# A nanobody against a DUF86 protein, substitution by substitution

The target is a DUF86 domain-containing protein from Thermotogota, possibly a single domain of it. The site is mostly helical and rich in acidic side chains, with hydrophobic residues among them.

Target sequence: MRSYVKYEKELEHEYREKLNEAKRLGDVGDVFVEYAFKLLKMVKPELDDSLIEDIAFDPENPKGYKLIENLRRELEEEFNSSDLPAILERMAKAAAHRYEHILKDNDRTDVFRKAP

The binder is a 123-residue nanobody, whose framework carries three variable loops, CDR1 to CDR3.

Starting sequence: EVQLLESGGGEVQPGGSLRLSCAASGFTVSKSFVSWYRQAPGKQREWVSTIALTGDTLYAESVKGRFTISRDNAKNTLYLQMSSLRAEDTAVYYCATAPGTYRFIPRSQYPYWGQGTLVTVKP

Predicted structure:
Amino acid sequence: MRSYVKYEKELEHEYREKLNEAKRLGDVGDVFVEYAFKLLKMVKPELDDSLIEDIAFDPENPKGYKLIENLRRELEEEFNSSDLPAILERMAKAAAHRYEHILKDNDRTDVFRKAP
Amino acid sequence: EVQLLESGGGEVQPGGSLRLSCAASGFTVSKSFVSWYRQAPGKQREWVSTIALTGDTLYAESVKGRFTISRDNAKNTLYLQMSSLRAEDTAVYYCATAPGTYRFIPRSQYPYWGQGTLVTVKP
């Protein structure tokens, strides 16, 4: 089984930093999509750039993300023979945690906004 | 409200250049993926280029090396510099965005599109 943990580690600091800088729910999903595609291009440099549109952040999904048909097909071998699925799931879970924190902060801010 | 307004289209000779602009309002271009698409007569709309949040740029293979996407965050405006234009680049060019969480198949999933600007490359 092949491991891509070195690429995950190369991106991890910047990815976490960008997630923490995200202030809005939509920003979190976009950070995930951008960094997930950066990782995939390290794994398979010949991936067509248009395939970035086949990545979705999905905090309601158990894995936290979806790869749509064309991209999933392009990565079939890598998914079946490596730790790539585990890496993507870890990245998506980090984004989901940030997403949940923003939701909670918005709720608390709204409550305290009414106090004079 | 989110609005996108394209400009800069026109007629050009083969090998010529044009610069398209997309003025955005109702959202911040540096906080969303913003993309250029085009639609030639009788063809489906196709992706051309995207600029990501960090400023990284992505291009369709058919335009790599000839087109350059950029943005001016102070003006909240997206640009597409087109060079070495060919007859097959003739199309209506659109900018599009989906400020929000989910990203799916792009054309039918993007909620916000400009009106388009026509680029005609003479035969």
């Amino acid at each position: 089984m092949r491991s891509y943990v070195k690429y995950e580690k190369e991106l991890e600091h910047e990815y976490r930093e960008k997630l923490n800088e995200a202030k809005r729910l939509g920003d979190v999903g976009d950070v995930f999509v951008e960094y997930a595609f950066k990782l995939l291009k390290m794994v398979k440099p010949e991936l067509d750039d248009s395939l970035i549109e086949d990545i979705a952040f999905d905090p309601e999904n158990p894995k936290g993300y979806k790869l749509i048909e064309n991209l999933r097909r392009e990565l079939e071998e890598e998914f079946n023979s490596s730790d790539l699925p585990a890496i993507l799931e870890r990245m998506a879970k980090a984004a989901a945690h940030r997403y949940e924190h923003i939701l909670k902060d918005n709720d608390r801010t709204d409550v305290f906004r009414k106090a004079p | 409200e989110v609005q996108l307004l394209e400009s800069g289209g026109g007629e050009v000779q083969p090998g010529g250049s044009l610069r398209l602009s997309c003025a955005a309002s109702g959202f911040t271009v540096s906080k969303s993926f913003v993309s250029w698409y085009r639609q030639a007569p009788g063809k489906q709309r196709e992706w051309v280029s995207t600029i990501a949040l960090t400023g990284d740029t992505l291009y369709a293979e058919s335009v790599k090396g000839r087109f350059t996407i950029s943005r001016d965050n102070a003006k909240n405006t997206l640009y597409l510099q087109m060079s070495s234009l060919r007859a097959e680049d003739t199309a209506v060019y659109y900018c599009a965005t989906a400020p929000g969480t989910y990203r799916f198949i792009p054309r039918s999933q993007y909620p916000y599109w400009g009106q388009g600007t026509l680029v005609t490359v003479k035969p």

All structures and outcomes here are computed, so every effect on binding is a prediction rather than a measurement. Numbering is sequential along each chain and follows no antibody scheme. Residues belong to the binder unless marked as the target's.

## The three loops

The predicted effect of Ser32Arg on binding is detrimental, so the starting design stays. Ser32, in CDR1, only grazes target Asp30. Arginine might seem a natural partner for that acid, but the variant has no reliable pose, and so slight a contact does not explain the loss.

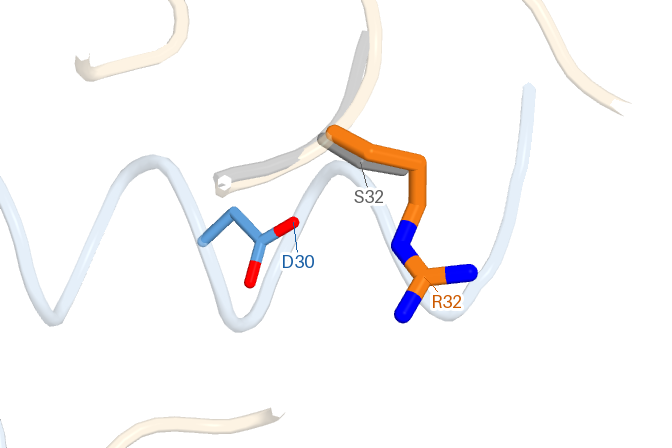
Ser32Arg is laid onto the earlier pose, with the old side chain in gray, the new one in orange and target Asp30 in blue. The close-ups each come from a single predicted structure, whose polar contacts are dashed; the discussion ignores those that don't recur across predictions.

Carrying Tyr102Phe, the binder is expected to attach less firmly. In CDR3, Tyr102 rests against target Phe57 and Pro59. Phenylalanine keeps the ring, which suggests that the hydroxyl matters, although the new complex is too uncertain to show how.

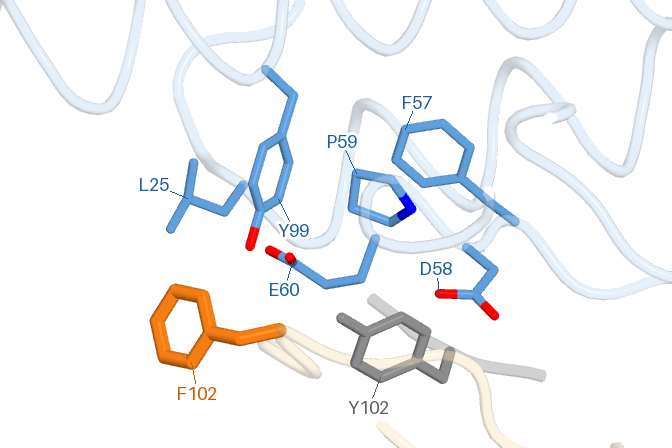
Tyr102Phe is laid onto the earlier pose near target Phe57, Pro59 and Tyr99.

With Phe33Leu + Leu53Lys, the modeled interface is likely worse than the starting one. Phe33 in CDR1 lies against target Asp30, Val33, Glu34 and Ile52, while Leu53 in CDR2 touches target Asp30 and makes a backbone hydrogen bond to target Glu34. No dependable pose emerges, and either the lost ring or the added charge could be responsible.

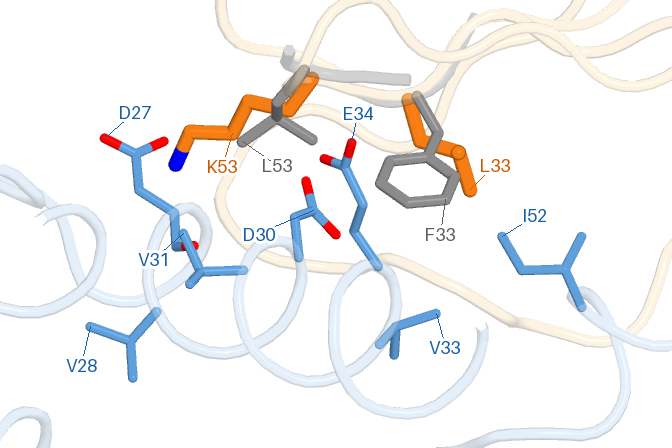
Phe33Leu + Leu53Lys is laid onto the earlier pose near target Asp30, Val33, Glu34 and Ile52.

My prediction is that Tyr59Asn weakens binding. Tyr59, in CDR2, hydrogen-bonds to target Asp49 through its backbone, which asparagine could also do. The variant cannot be placed reliably, and the contacts leave the reason open.

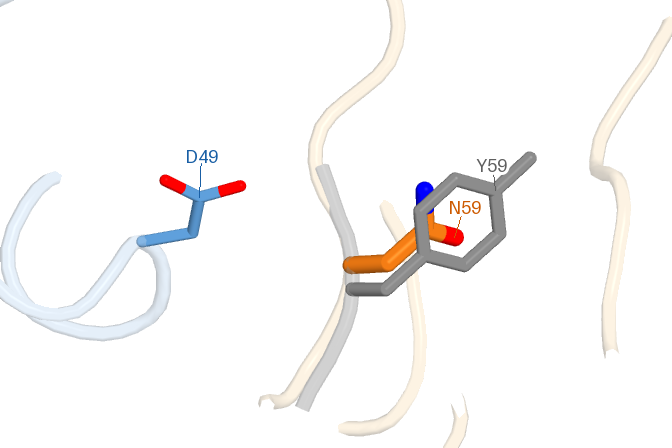
Tyr59Asn is shown beside target Asp49.

The sequence containing Lys31Asn + Ser108Gly is predicted to bind far more tightly, and becomes the best design so far. In CDR1, Lys31 skims target Arg24, Asp27 and Asp30, whereas Asn31 skims only the two acids. In CDR3, Ser108 has no lasting contact, while Gly108 just reaches target Glu53.

The larger changes lie elsewhere: Leu58 meets target Phe37, Arg103 forms a salt bridge with target Glu60, and Arg107 forms another with target Asp54. Removing a positive charge near target Arg24 may help, or glycine may let CDR3 settle differently. Neither substitution can be credited alone, and both are carried forward.

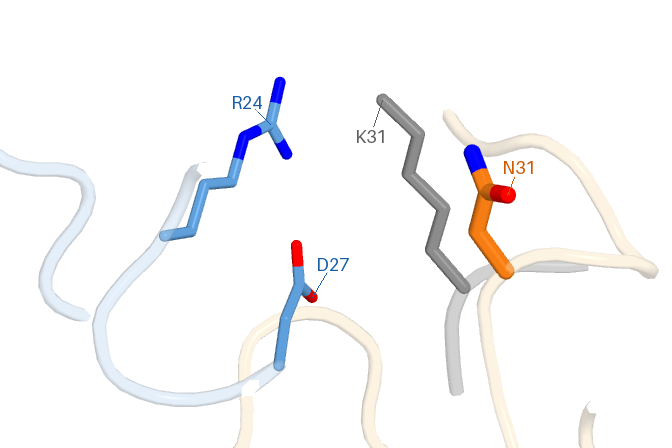
Lys31Asn is shown with target Arg24 and Asp27.

## The CDR3 arginines and position 58

The computed effect of Arg103Val on binding is about neutral, and Arg103 stays. Valine gives up the salt bridge to target Glu60 and merely brushes target Phe57, while Leu58 loses contact with target Phe37. The bridge seems dispensable, perhaps because pairing two charges barely repays the cost of taking them out of water.

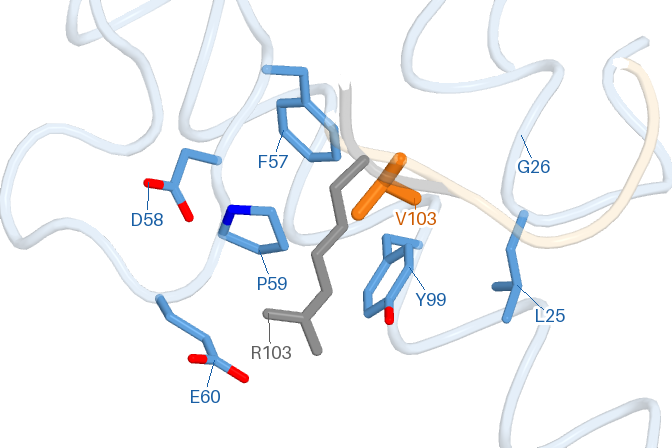
Arg103Val is shown near target Phe57, Glu60 and Tyr99.

With Leu58His, the binder is expected to hold less firmly than the best design so far. Both side chains at this CDR2 position touch target Phe37, Asp49 and Ile52, and Tyr102 even picks up a contact with target Phe57. Polar histidine probably suits this partly hydrophobic patch less well than leucine does.

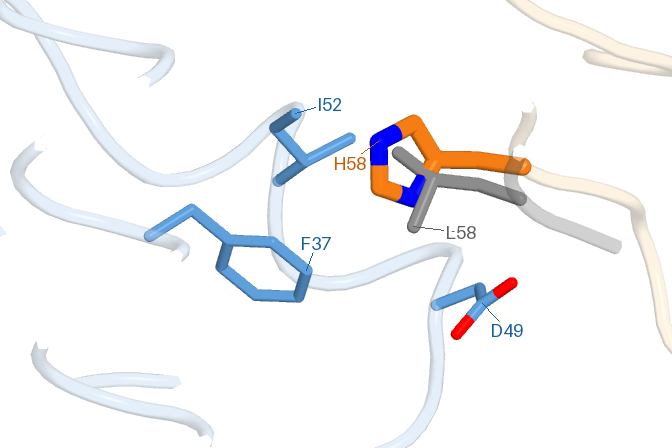
Leu58His is shown against target Phe37, Asp49 and Ile52.

The modeled interface for Arg107Thr is likely worse than that of the best design so far. Arg107 hydrogen-bonds to the backbone of target Ser50, lies along target Glu53 and pairs with target Asp54. Threonine touches target Ile52 and Glu53 but makes neither polar link, suggesting that reach and positive charge are useful here.

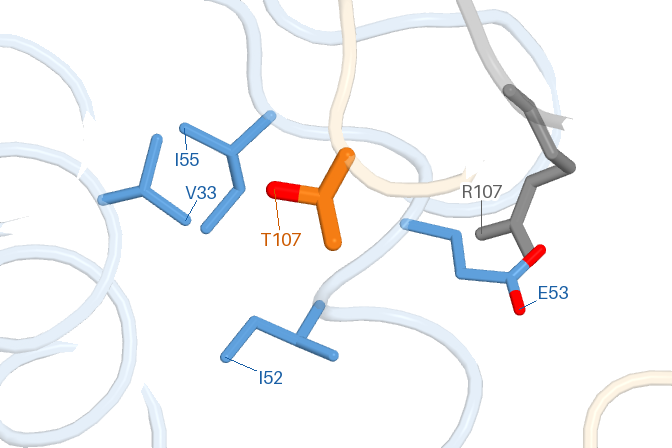
Arg107Thr is shown near target Ile52 and Glu53, with the old binder laid onto the new pose.

## Around target Glu34 and Ile52

I expect Thr54Lys + Thr101Asn to weaken binding greatly. In CDR2, Thr54 hydrogen-bonds to target Glu34 through both backbone and side chain, and leans on target Glu34 and Tyr35. Thr101 in CDR3 only grazes target Leu25 and Gly26. Position 54 has more to lose, but the variant lacks a trustworthy pose and the two effects cannot be separated.

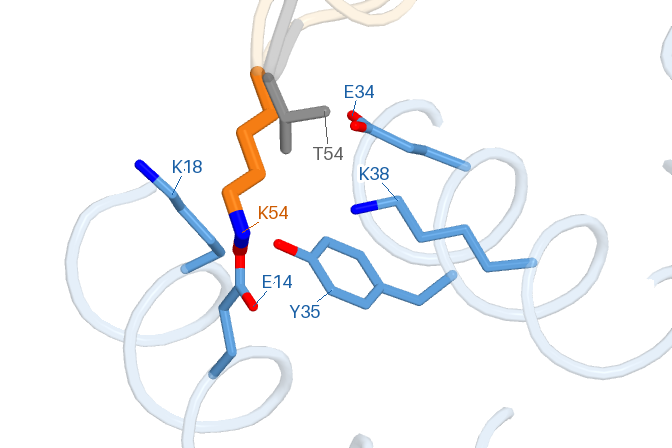
Thr54Lys is shown near target Glu34, Tyr35 and Lys38.

The sequence containing Ala52Leu is predicted to bind more tightly, and is carried forward as the best design so far. Ala52, in CDR2, touches only target Glu34. Leucine keeps that contact and extends to target Ile52, while neighboring Leu53 gains target Val31. The larger hydrophobic side chain probably fills space that alanine leaves empty.

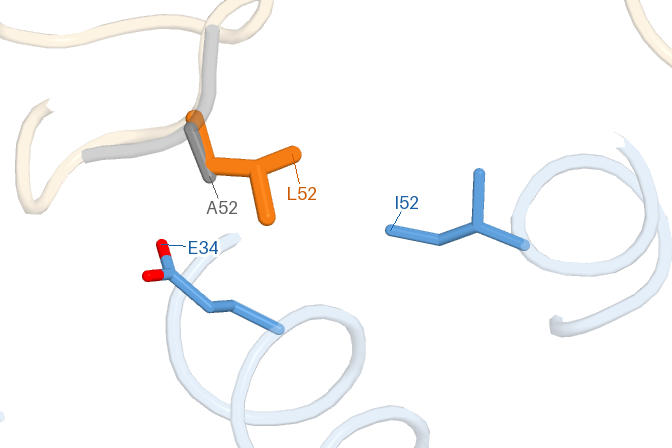
Ala52Leu is shown with target Glu34 and Ile52.

The predicted effect of Leu52Arg + Ala98Asn is strongly detrimental. Leu52 spans target Glu34 and Ile52, whereas Ala98 in CDR3 makes no stable contact. No convincing pose results. Arginine may be too long and polar for leucine's place, though asparagine could also disturb CDR3.

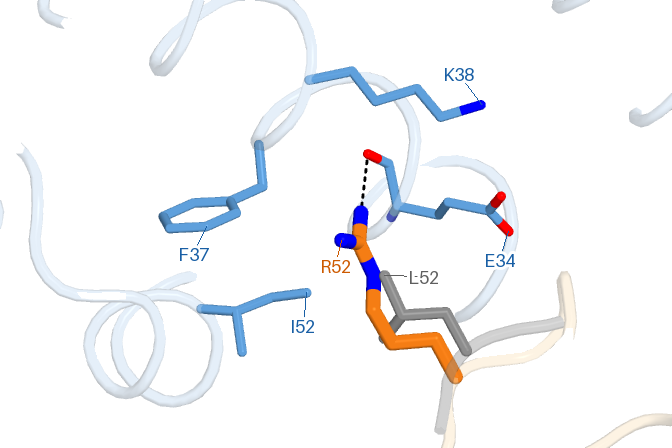
Leu52Arg is shown among target Glu34, Phe37, Lys38 and Ile52.

Carrying Thr54Lys + Phe104Val, the binder is expected to attach far less firmly. Lys54 keeps the backbone hydrogen bond to target Glu34 and gains a salt bridge with target Glu14, but it loses threonine's side-chain hydrogen bond and brings its charge close to target Lys38. In CDR3, Phe104 lightly touches target Ala56 and Phe57, while Val104 sits against target Ala56 alone. Both designs containing Lys54 fare badly, which casts suspicion on it without isolating it.

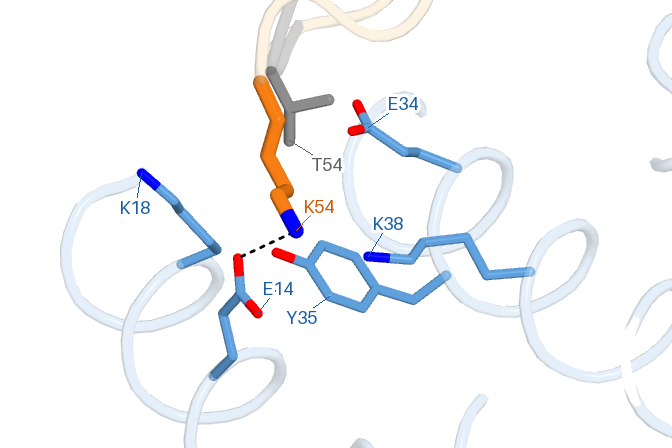
Thr54Lys is shown with target Glu14, Glu34 and Lys38.

For Gly108Arg, the modeled interface is likely about equal to that of the best design so far, which keeps Gly108. Glycine brushes target Glu53, and arginine finds no steady partner. This tolerance argues against a strict need for glycine's flexibility.

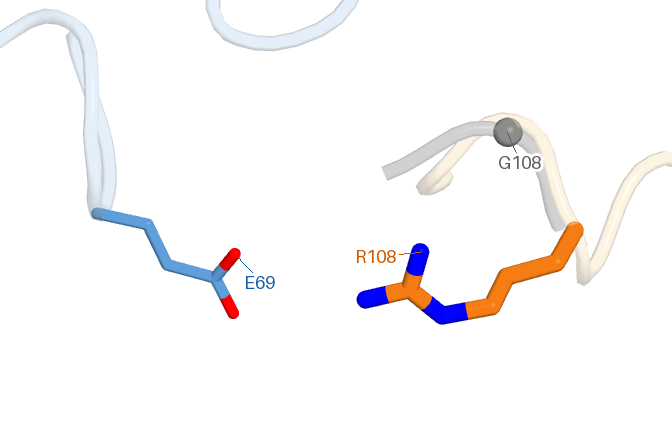
Gly108Arg is shown with target Glu69, the old binder laid onto the new pose.

My prediction is that Leu58Arg weakens binding sharply. Leucine nestles against target Phe37, Asp49 and Ile52, while the arginine variant has no reliable placement. Together with the histidine result, this suggests a need for a nonpolar side chain despite the nearby acid.

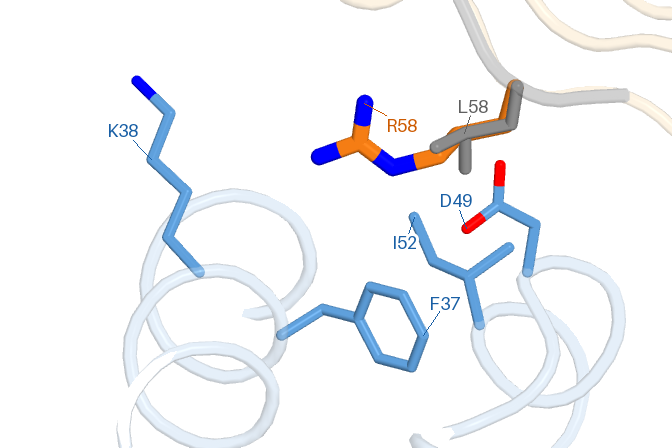
Leu58Arg is shown among target Phe37, Lys38, Asp49 and Ile52.

The sequence containing Thr54Ser is predicted to bind about as tightly, and Thr54 stays. Serine loses threonine's packing against target Glu34 but keeps both hydrogen bonds to it. The hydroxyl therefore appears to matter more than the methyl group.

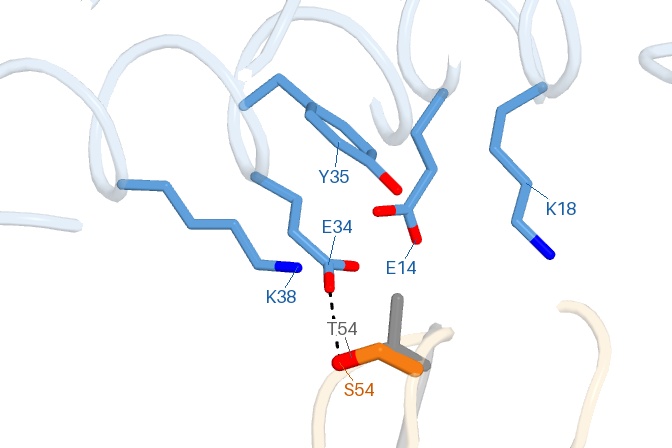
Thr54Ser is shown near target Glu34, Tyr35 and Lys38.

## Around target Asp30

The computed effect of Ser32Val + Leu53Asp is strongly detrimental. Ser32 grazes target Asp30, and Leu53 covers target Asp30 and Val31 while its backbone bonds to target Glu34. Aspartate would put a negative charge among acids in place of a hydrophobic contact. Repulsion is plausible, but the pose is uncertain and valine may contribute.

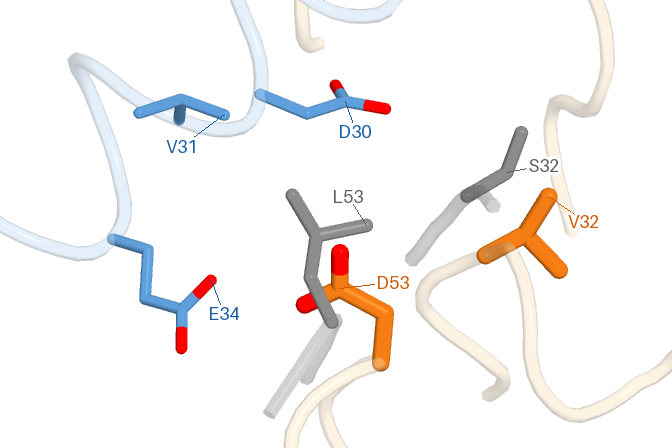
Ser32Val + Leu53Asp is shown with target Asp30, Val31 and Glu34.

With Phe33Tyr, the binder is expected to hold far less firmly. Tyrosine keeps phenylalanine's contacts with target Asp30, Val33 and Ile52 but loses target Glu34. Since only a hydroxyl is added, the ring probably occupies a snug space with little room for a polar group.

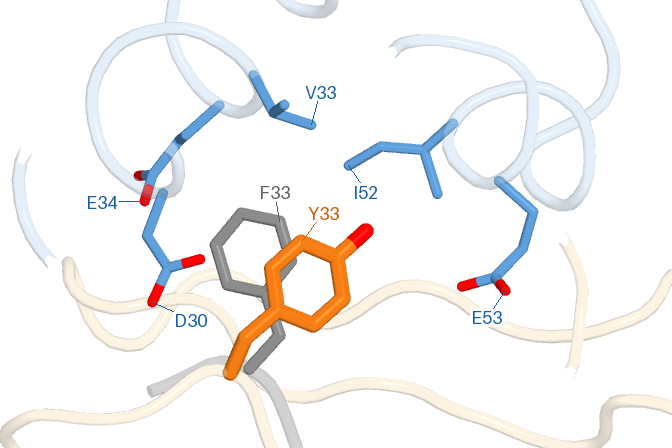
Phe33Tyr is shown among target Asp30, Val33, Glu34 and Ile52.

The modeled interface for Pro99Gly is likely better, making this the best design so far. Pro99 in CDR3 has no persistent contact, whereas Gly99 makes a backbone hydrogen bond to target Arg24. Phe33 also gains one to target Asp30. Removing proline's rigid ring may let the loop turn its backbone toward the target.

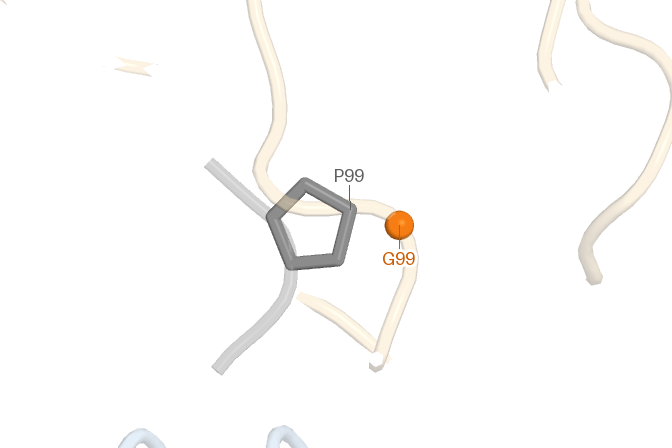
Pro99Gly is shown with no target residue close enough to be drawn.

I expect Phe33Leu + Leu52Arg to weaken binding greatly. Phe33 and Leu52 both press on target Glu34 and Ile52, and Phe33 also engages target Asp30 and Val33. The variant yields no credible pose, possibly because this shared packing is disrupted. Each substitution also appears in another unfavorable pair, but neither is tested alone.

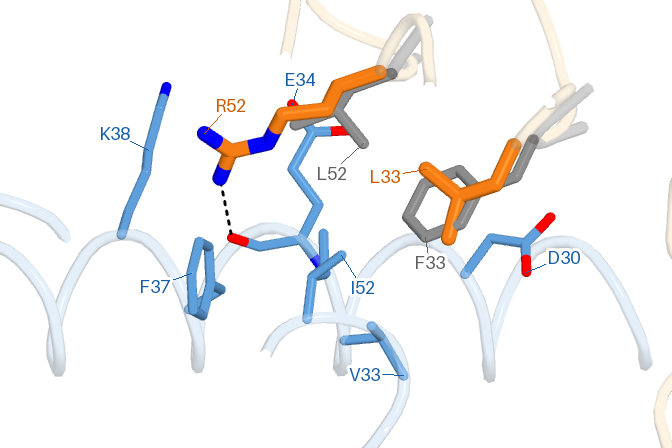
Phe33Leu + Leu52Arg is shown near target Asp30, Val33, Glu34 and Ile52.

## The whole interface

The best design overall carries Lys31Asn + Ala52Leu + Pro99Gly + Ser108Gly. It is predicted to bind far better than the start, and its interface is modeled with confidence.

Final sequence: EVQLLESGGGEVQPGGSLRLSCAASGFTVSNSFVSWYRQAPGKQREWVSTILLTGDTLYAESVKGRFTISRDNAKNTLYLQMSSLRAEDTAVYYCATAGGTYRFIPRGQYPYWGQGTLVTVKP

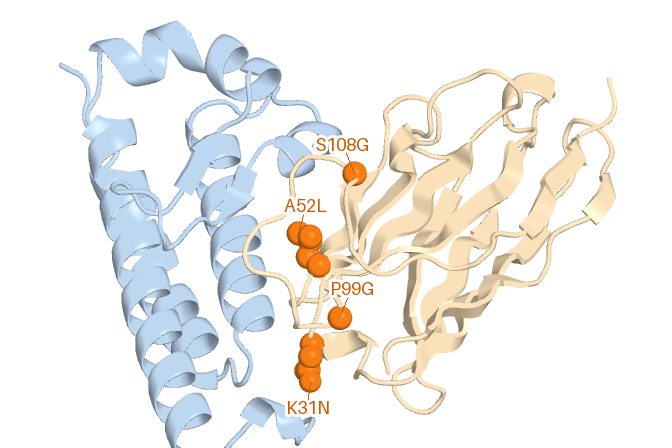
The final complex shows the target in pale blue and the binder in pale orange, with side chains that differ from the start as orange spheres.

The predictions favor a hydrophobic center on this acidic site. Phe33, Leu52 and Leu58 converge on target Ile52, with Leu53 alongside on target Asp30 and Val31. Around that center they favor specific polar links: a small hydroxyl-bearing residue at 54 for target Glu34, arginine at 107 for target Asp54, and glycine at 99, whose backbone reaches target Arg24. Asn31 and Gly108 are favored as a pair, although position 108 tolerates arginine, just as 103 tolerates valine. Framework residues Tyr37, Trp47 and Lys64 meet the stretch from target Asp49 to Glu53, but their importance is untested.

The predictions disfavor tyrosine at 33, histidine or arginine at 58 and threonine at 107. For less clear reasons, they also disfavor Ser32Arg, Tyr59Asn and Tyr102Phe. Charged residues at 52, 53 and 54 look risky, on the evidence of paired substitutions only. Acidic as the site is, no design that introduces a lysine or arginine improves predicted binding, so the models favor a close local fit over added positive charge.